The target is the E9imm peptide, bound here by a nanobody, a single-domain antibody of 115 residues.

Target sequence: MVDAAGVGRSEAVVLVQRIMDADYAAGSEADGWLDTLEGTLGCPSGYLSDLIFWPADGELSADEVVEKALAYRPVAL

Starting binder sequence: QVQLVESGGGLVQAGGSLRLSCAASGFTGNINLMAWYRQAPGKEREWVAAIPFVTNEAKYADSVKGRFTISRDNAKNTVYLQMNSLKPEDTAVYYCYVKSRGEYWGQGTQVTVSA

A model of the two together, with the target as the first chain:
């Protein structure tokens, strides 16, 4: 693992896609993947699940989910 | 073979309550999310509430927040929609939705709220 955004981005996209495709052994496994991804991508708890499960105006691709997570900016300046 | 069986619709006066149920059967893989949509005559189908089976964090459309509650029964692959403080504008056919490897829709149950 690394701080190289390209490598982390590709791996994150694969994992997000697996969640979207219900390609996991149990829901708890996918929930653990969400926790790991949020830590790796630097976004708050619940942010990825909101993007994956609650697209306001339409479904996002796995790429778009990761792109939005990487663009996350906390409110402090 | 996949089946979605909705129940609990009916006629109710404004301010009243109804509880919808959707039982999903015949799925061989994981269910990712179950949800309720509704469609009023002459309008597009709109999302109402959903609960992802991954996180169990229910979400609601703004128009129903504080009035409707979605819940699930893990043992039965069943979700419920408790609808309180019903308004005439909630009148619609309510559809159960399941996301798994594909998308599945119920046939709908009519909810009618009279003034």
């Amino acid at each position: 693992m690394v701080d190289a955004a390209g490598v982390g981005r590709s791996e994150a996209v694969v994992l997000v896609q697996r969640i979207m495709d219900a390609d996991y052994a149990a829901g708890s496994e996918a929930d653990g993947w969400l926790d790991t991804l949020e830590g790796t991508l630097g976004c708050p708890s619940g942010y990825l699940s909101d993007l994956i499960f609650w697209p306001a105006d339409g479904e996002l691709s796995a790429d778009e989910v990761v792109e939005k997570a990487l663009a996350y900016r906390p409110v402090a300046l | 073979q996949v089946q979605l069986v909705e129940s609990g619709g009916g006629l109710v006066q404004a301010g009243g309550s109804l509880r919808l149920s959707c039982a999903a059967s015949g799925f061989t893989g994981n269910i990712n999310l179950m949800a309720w949509y509704r469609q009023a005559p002459g309008k597009e189908r709109e999302w109402v509430a959903a609960i992802p089976f991954v996180t169990n964090e229910a979400k609601y459309a703004d128009s129903v927040k504080g009035r409707f509650t979605i819940s699930r029964d893990n043992a039965k692959n069943t979700v419920y929609l408790q609808m309180n403080s019903l308004k005439p504008e909630d009148t619609a056919v309510y559809y159960c939705y399941v996301k798994s490897r594909g998308e599945y829709w119920g046939q709908g149950t009519q909810v009618t709220v009279s003034a």

Every judgement about binding below is inferred from predicted structures; nothing has been measured. Residues are numbered sequentially along each chain. Each variant is compared with the parent, the best design so far.

In the starting model, the binder's three CDR loops sit on a surface of target helices and loops. In CDR1, the side chains of N30 and N32 hydrogen-bond to target backbone, N30 at A22 and Y24, N32 at I19 and M20. L33 lies against the target's F53 and W54. In CDR2, A50 meets W54, P52 meets F53, and V54 nestles among Y24, A30, D31 and F53. K59 forms a salt bridge with D50 and also covers W54. In CDR3, E103 sits near the target's E59, a pairing of like charges.

## Variant 1: L33A + F53L + S100A

In the parent, CDR1 residue L33 contacts the target's F53 and W54. The binder's own F53, in CDR2, only grazes G27, and S100 in CDR3 lightly meets D21 and A22.

It is through L33A + F53L + S100A that the binder is modified, and its predicted affinity for the target falls. The model does not place this variant reliably, so its contacts cannot be read. A likely factor is the loss of nonpolar surface at position 33, though the three mutations are not separated. The parent stays.

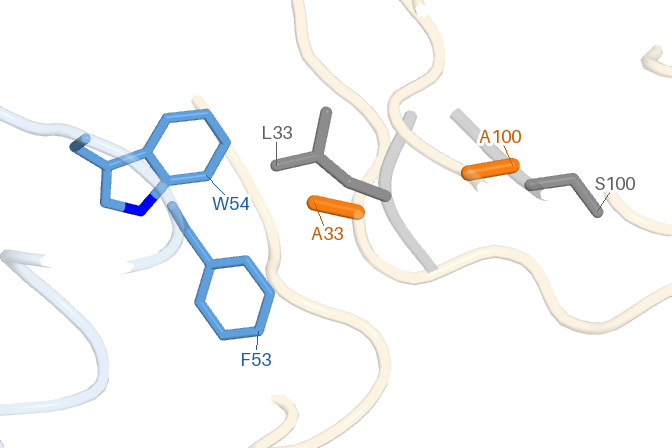
L33A and S100A near target residues F53 and W54, with the old side chains gray, the new ones orange and the target's residues blue. In every panel, a dashed line is a polar contact in that particular model; only those that persist from model to model count as bonds in the text.

## Variant 2: P52N + R101K

P52, in CDR2, rests on the target's F53. R101, in CDR3, makes only slight contact with D21.

Here P52N + R101K is predicted to raise binding. N52 keeps the F53 contact, K101 sits more fully against D21, and the backbone of I31 gains a hydrogen bond to Y24. L33 loses F53, and W47 loses W54. The attraction between lysine and aspartate may contribute, but the pair is not separated. Both mutations carry forward.

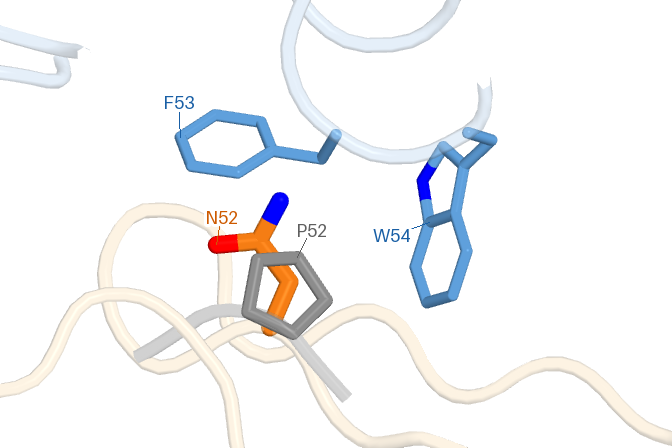
P52N near target residues F53 and W54.

## Variant 3: L33W

L33 now touches only W54 on the target.

Relative to the parent, L33W weakens the modelled association with the target. W33 shifts to F53 and gives up W54, and the backbone hydrogen bond from I31 to Y24 disappears. The bulk of tryptophan probably disturbs the fit of CDR1. The parent keeps L33.

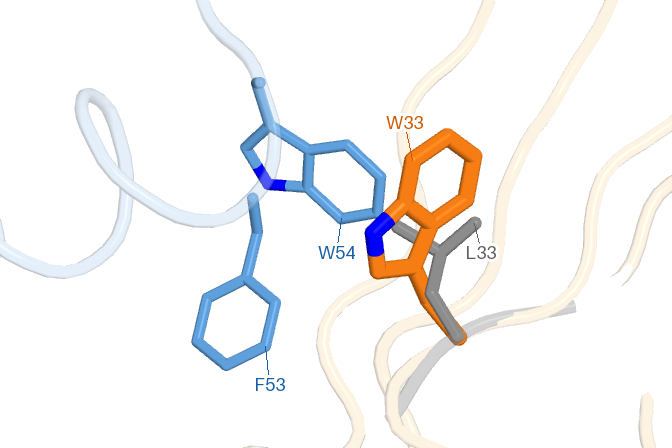
L33W near target residues F53 and W54.

## Variant 4: K59R

K59, in CDR2, pairs its positive charge with the target's D50 while lying along W54.

K59R improves predicted binding. R59 keeps both the salt bridge and the W54 contact, so the listed contacts alone do not explain the gain. Arginine's flat, charged end group may simply suit an acid beside an aromatic ring better. R59 carries forward.

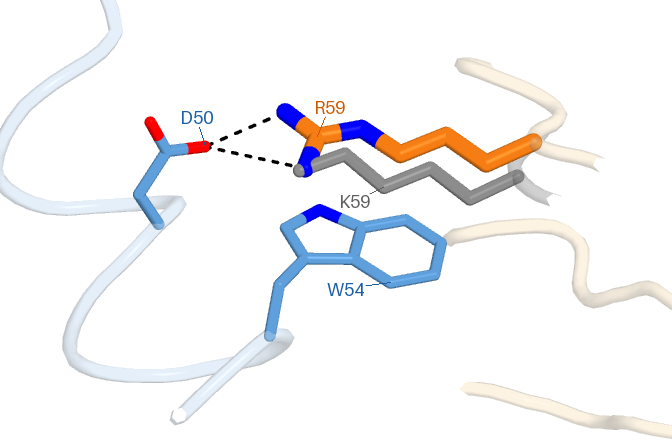
K59R near target residues D50 and W54.

## Variant 5: I31V + V54Y

The side chain of CDR1 residue I31 touches Y24 lightly. V54, in CDR2, is enclosed by Y24, A30, D31 and F53 of the target.

What happens to predicted binding with I31V + V54Y is that it goes down sharply. No dependable placement emerges, so new contacts cannot be described. Tyrosine is probably too large for the space valine fills, although I31V may share the blame. The parent is unchanged.

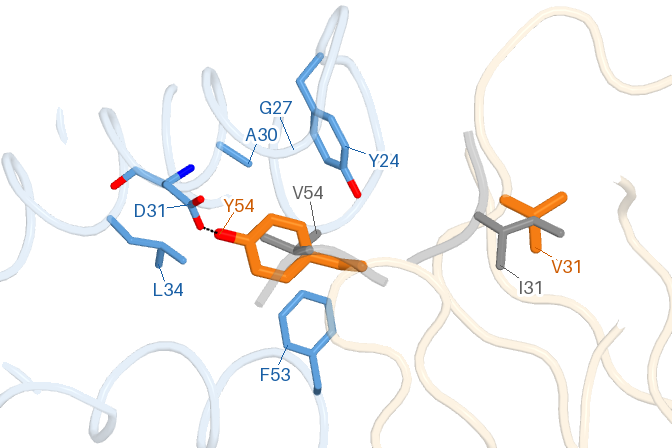
V54Y and I31V near target residues Y24, G27, A30, D31, L34 and F53.

## Variant 6: N30L + F53Y

N30's side chain hydrogen-bonds to the backbone of A22 and Y24 and rests against both residues. The binder's F53 still only skims G27.

Entry type: variant. Change: N30L + F53Y. Verdict: predicted to be strongly destabilizing for binding. L30 touches Y24, A25 and A26 but has no hydrogen bond, while Y53 skims G27 as before. Leucine's inability to hydrogen-bond through its side chain is a plausible cause, with F53Y a possible contributor. The parent stays.

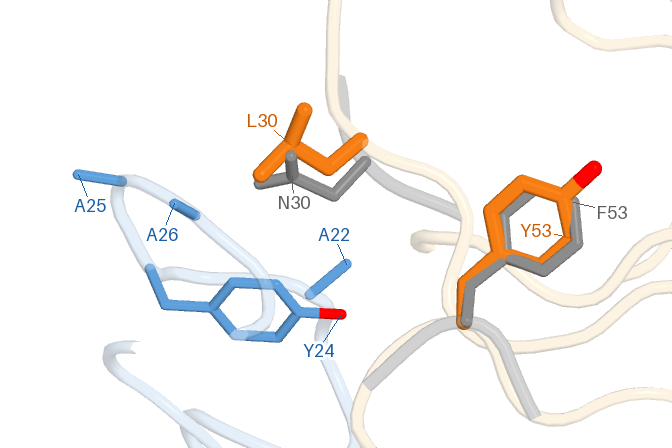
N30L and F53Y near target residues A22, Y24, A25 and A26.

## Variant 7: F53Y + V54A

The two neighbors in CDR2 differ in role: the binder's F53 lies at the edge, near G27, while V54 is surrounded by Y24, A30, D31 and F53 of the target.

It is through F53Y + V54A that the binder is modified, and its predicted affinity for the target falls steeply. The variant has no trustworthy placement. Alanine probably leaves V54's space underfilled, but the effect of F53Y is not isolated. V54 remains in the parent.

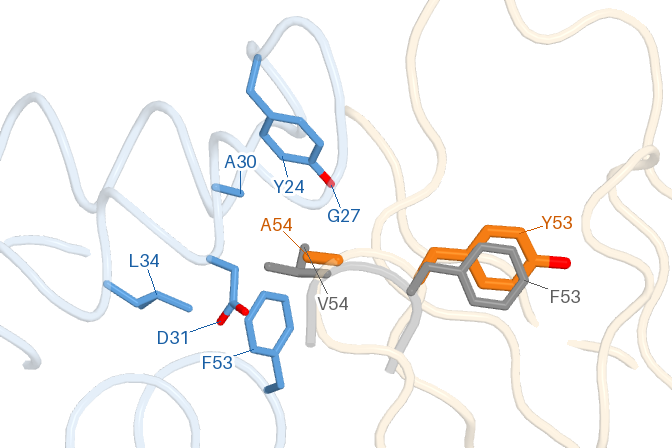
V54A and F53Y near target residues Y24, G27, A30, D31, L34 and F53.

## Variant 8: N52A + E57R + K101R

N52 sits on the target's F53, E57 at the edge of CDR2 brushes W54, and K101 rests against D21.

Here N52A + E57R + K101R is predicted to lower binding. A52 reaches both F53 and W54, R57 grazes S45, G46 and W54, R101 keeps D21, and L33 regains F53. The contacts are as many or more, so they do not explain the loss, and no single mutation can be blamed. The parent stays.

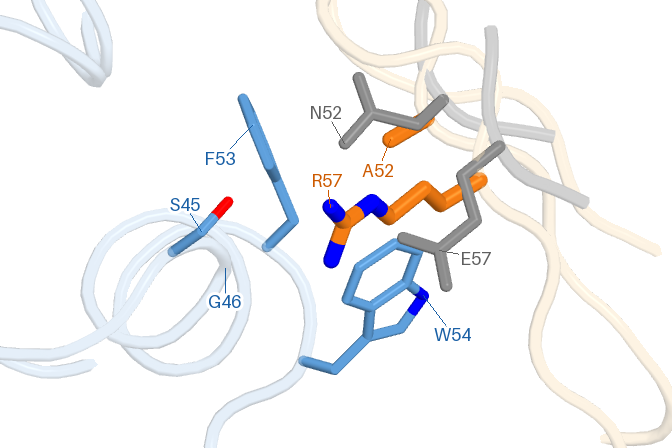
N52A and E57R near target residues S45, G46, F53 and W54.

## Variant 9: N30K

N30 is tested alone here. Its side chain hydrogen-bonds to the backbone of A22 and Y24.

Relative to the parent, N30K does not alter the predicted association with the target. K30 lies against Y24 and A25 and hydrogen-bonds to the backbone of A25. One polar contact appears to replace another, which would fit the even result. N30 stays in the parent.

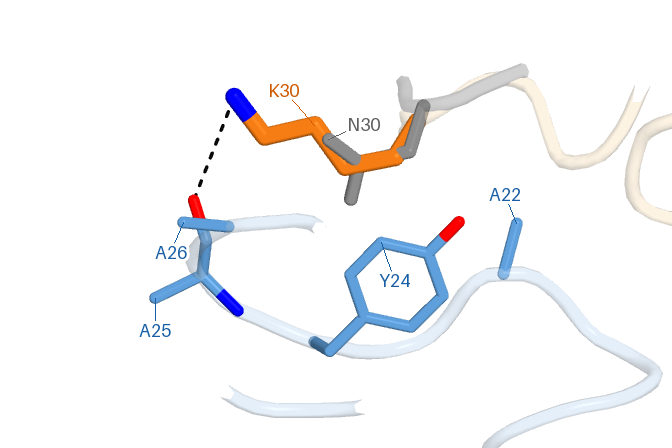
N30K near target residues A22, Y24, A25 and A26.

## Variant 10: K99L + S100R

K99, in CDR3, forms a salt bridge with the target's E59. Its neighbor S100 makes light contact with M20 and A22.

K99L + S100R greatly weakens predicted binding. L99 turns to the target's F53, R100 only brushes A22, and N32 loses its contact with A22. Leucine cannot answer the charge of E59, a likely part of the loss, though S100R is not ruled out. The parent keeps K99 and S100.

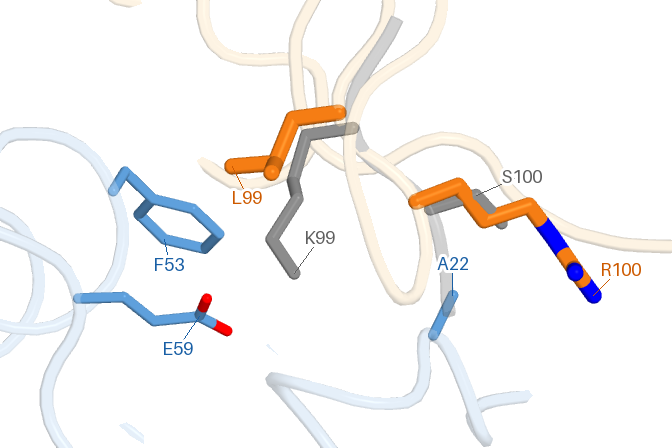
K99L and S100R near target residues A22, F53 and E59.

## Variant 11: G29T + N30K + A58I

G29 in CDR1 and A58 in CDR2 have no steady contact with the target. N30 holds the backbone of A22 and Y24.

What happens to predicted binding with G29T + N30K + A58I is that it goes up. T29 now meets A22. K30 contacts A22 and Y24, shares a backbone-to-backbone hydrogen bond with A22, and bonds to the backbone of A25. I58 still touches nothing steadily. Since N30K alone made no difference, the gain probably needs G29T, A58I or the combination. All three carry forward.

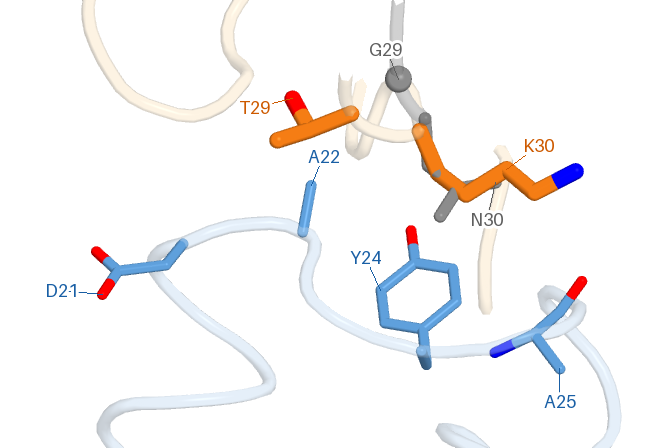
N30K and G29T near target residues D21, A22, Y24 and A25.

## Variant 12: L33I + S100K

L33 covers W54, and S100 lightly touches M20 and A22.

Entry type: variant. Change: L33I + S100K. Verdict: predicted to be strongly destabilizing for binding. I33 reaches both F53 and W54, and K100 grazes D21 and A22, but T29 and K30 lose their contacts with A22, including the backbone hydrogen bond. Isoleucine's branched shape may fit CDR1 poorly, though S100K may be responsible instead. The parent stays.

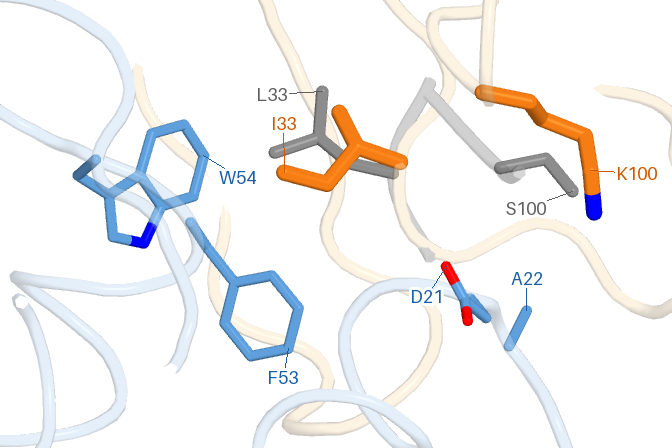
L33I and S100K near target residues D21, A22, F53 and W54.

## Variant 13: N52P

N52 rests on the target's F53. This mutation restores the starting residue while K101 and the other accepted changes remain.

It is through N52P that the binder is modified, and its predicted affinity for the target falls steeply. The model gives no reliable placement. Proline lacks asparagine's polar side chain, which may matter in this background. N52 is retained.

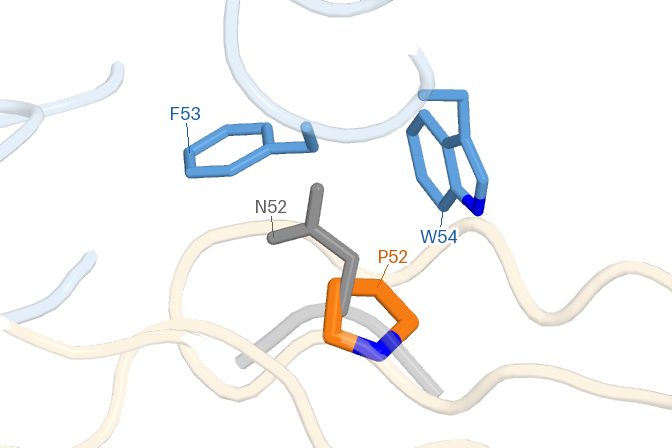
N52P near target residues F53 and W54.

## Variant 14: N32Y + E57D + S100N

N32's side chain bonds to the backbone of I19 and M20, with a further hydrogen bond to Y24 and contacts to A22 and F53. E57 hydrogen-bonds to W54 despite lying near the like-charged D50. S100 makes light contact with M20 and A22.

Here N32Y + E57D + S100N is predicted to lower binding severely. The variant cannot be placed with confidence. Tyrosine is probably too bulky for N32's closely surrounded position, but the other mutations may add to the loss. The parent is unchanged.

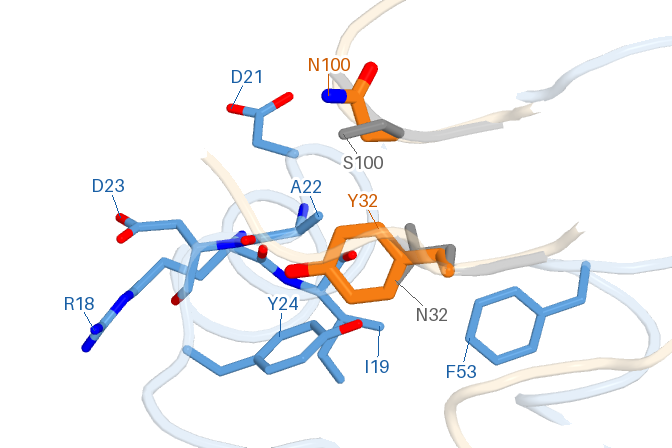
N32Y and S100N, laid onto the parent's pose, near target residues R18, I19, D21, A22, D23, Y24 and F53.

## Variant 15: T29L + A50F + K99R

T29 touches A22, the small A50 sits against W54, and K99 pairs with E59.

Relative to the parent, T29L + A50F + K99R greatly weakens the predicted association with the target. Again the placement is unreliable. K99R preserves the charge, so the bulk of phenylalanine at position 50 is a reasonable suspect, but the test does not isolate it. The parent stays.

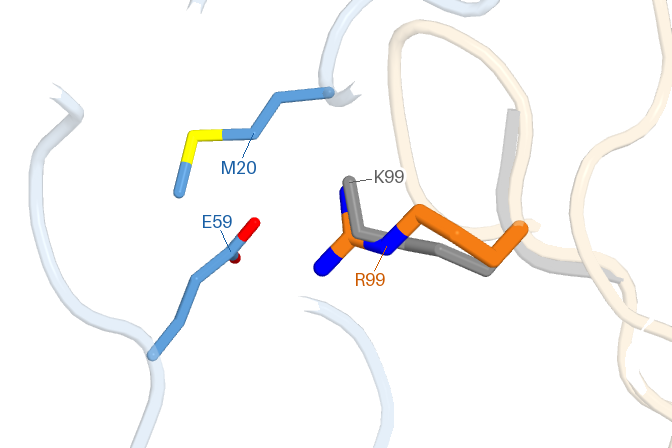
K99R, laid onto the parent's pose, near target residues M20 and E59.

## Variant 16: E57R + R59K

E57 bonds to W54 but sits near D50, which is also negative. R59 forms a salt bridge with D50 and covers W54.

E57R + R59K greatly weakens predicted binding. R57 and K59 both pair with D50, and K59 keeps W54, but R57 loses W54. T29 and K30 also lose A22. The new salt bridge may not repay the lost W54 contact. E57 and R59 remain in the parent.

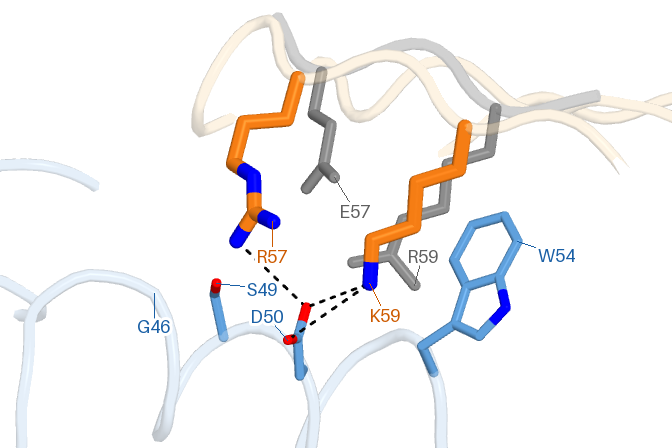
E57R and R59K near target residues G46, S49, D50 and W54.

## Variant 17: L33M + A50Y + S100L

L33 and A50 both touch W54, while S100 skims M20 and A22.

What happens to predicted binding with L33M + A50Y + S100L is that it goes down sharply. The binder shifts on the target. M33 meets F53 and W54, Y50 meets W54, L100 brushes M20, and W47 gains W54, but T29 and K30 lose A22. Added bulk probably forces the shift, though its source is unresolved. The parent stays.

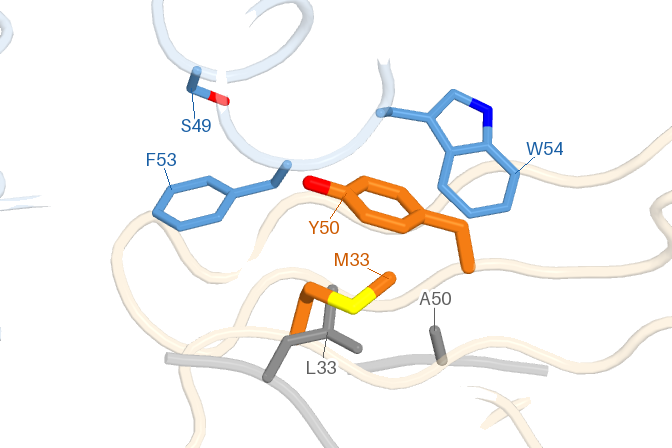
A50Y and L33M near target residues S49, F53 and W54.

## Variant 18: L33Q

L33 contacts W54 and is the only residue changed.

Entry type: variant. Change: L33Q. Verdict: predicted to be stabilizing for binding. Q33 keeps W54, while K30 loses its side-chain contact with A22. The contacts do not account for the gain; glutamine's polar end may suit a partly exposed position better than leucine. Q33 carries forward.

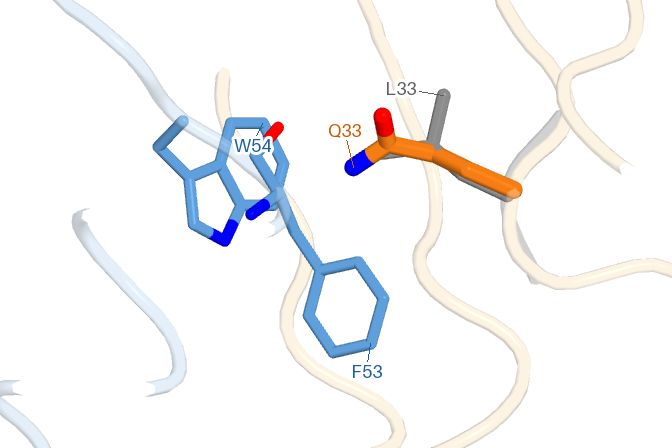
L33Q near target residues F53 and W54.

## Variant 19: N32R + K101S

N32 bonds to the backbone of I19 and M20 and to Y24, and touches A22 and F53. K101 rests against D21.

It is through N32R + K101S that the binder is modified, and its predicted affinity for the target falls steeply. No reliable placement results. Arginine's size probably does not suit N32's position, while K101S removes a positive charge near D21; their shares are unknown. The parent stays.

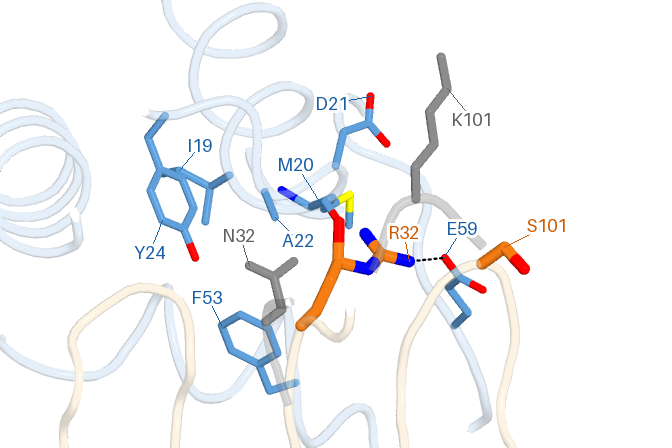
N32R and K101S near target residues I19, M20, D21, A22, Y24, F53 and E59.

## The best design and what the target wants

The best design is the parent that includes L33Q. It carries G29T, N30K, L33Q, P52N, A58I, K59R and R101K, and its predicted binding is far better than the starting design's.

Final binder sequence: QVQLVESGGGLVQAGGSLRLSCAASGFTTKINQMAWYRQAPGKEREWVAAINFVTNEIRYADSVKGRFTISRDNAKNTVYLQMNSLKPEDTAVYYCYVKSKGEYWGQGTQVTVSA

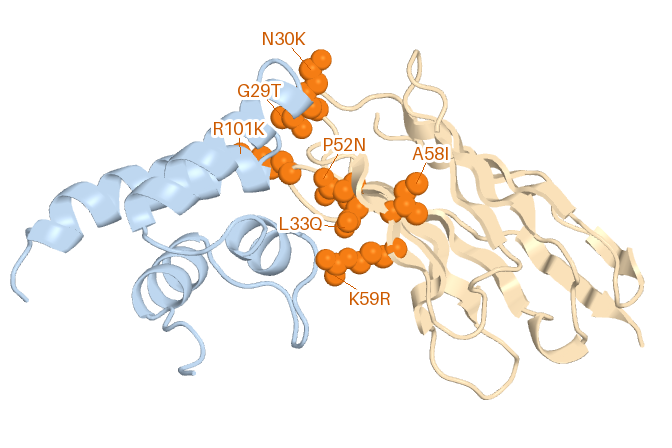
The whole final complex, with the target pale blue, the binder pale orange, and the side chains that differ from the start shown as orange spheres.

The predictions favor a compact, polar CDR1. N32 is best left as asparagine, bonded to the backbone of I19 and M20; tyrosine and arginine both accompany large losses, though never alone. Position 30 accepts asparagine or lysine, while leucine appears only in a losing pair. At position 33, glutamine alone helps and tryptophan alone hurts; alanine, isoleucine and methionine appear only in losing combinations.

In CDR2, the predictions favor a medium-sized, nonpolar V54 among Y24, A30, D31 and F53, since both larger and smaller replacements accompany large losses. A50 should probably stay small beside W54. Asparagine suits position 52 better than proline in the improved background. Arginine at position 59 is the clearest choice for meeting D50 and W54 together. E57 is best kept: despite its like charge near D50, every combination replacing it loses.

In CDR3, a lysine at position 99 facing E59 and another at 101 facing D21 are favored, though neither is tested alone. Every change at S100 comes in a losing combination, so leaving it is the cautious choice. Above all, avoid bulk in the tight positions, and do not count a new contact as a gain if it costs the CDR1 contacts with A22.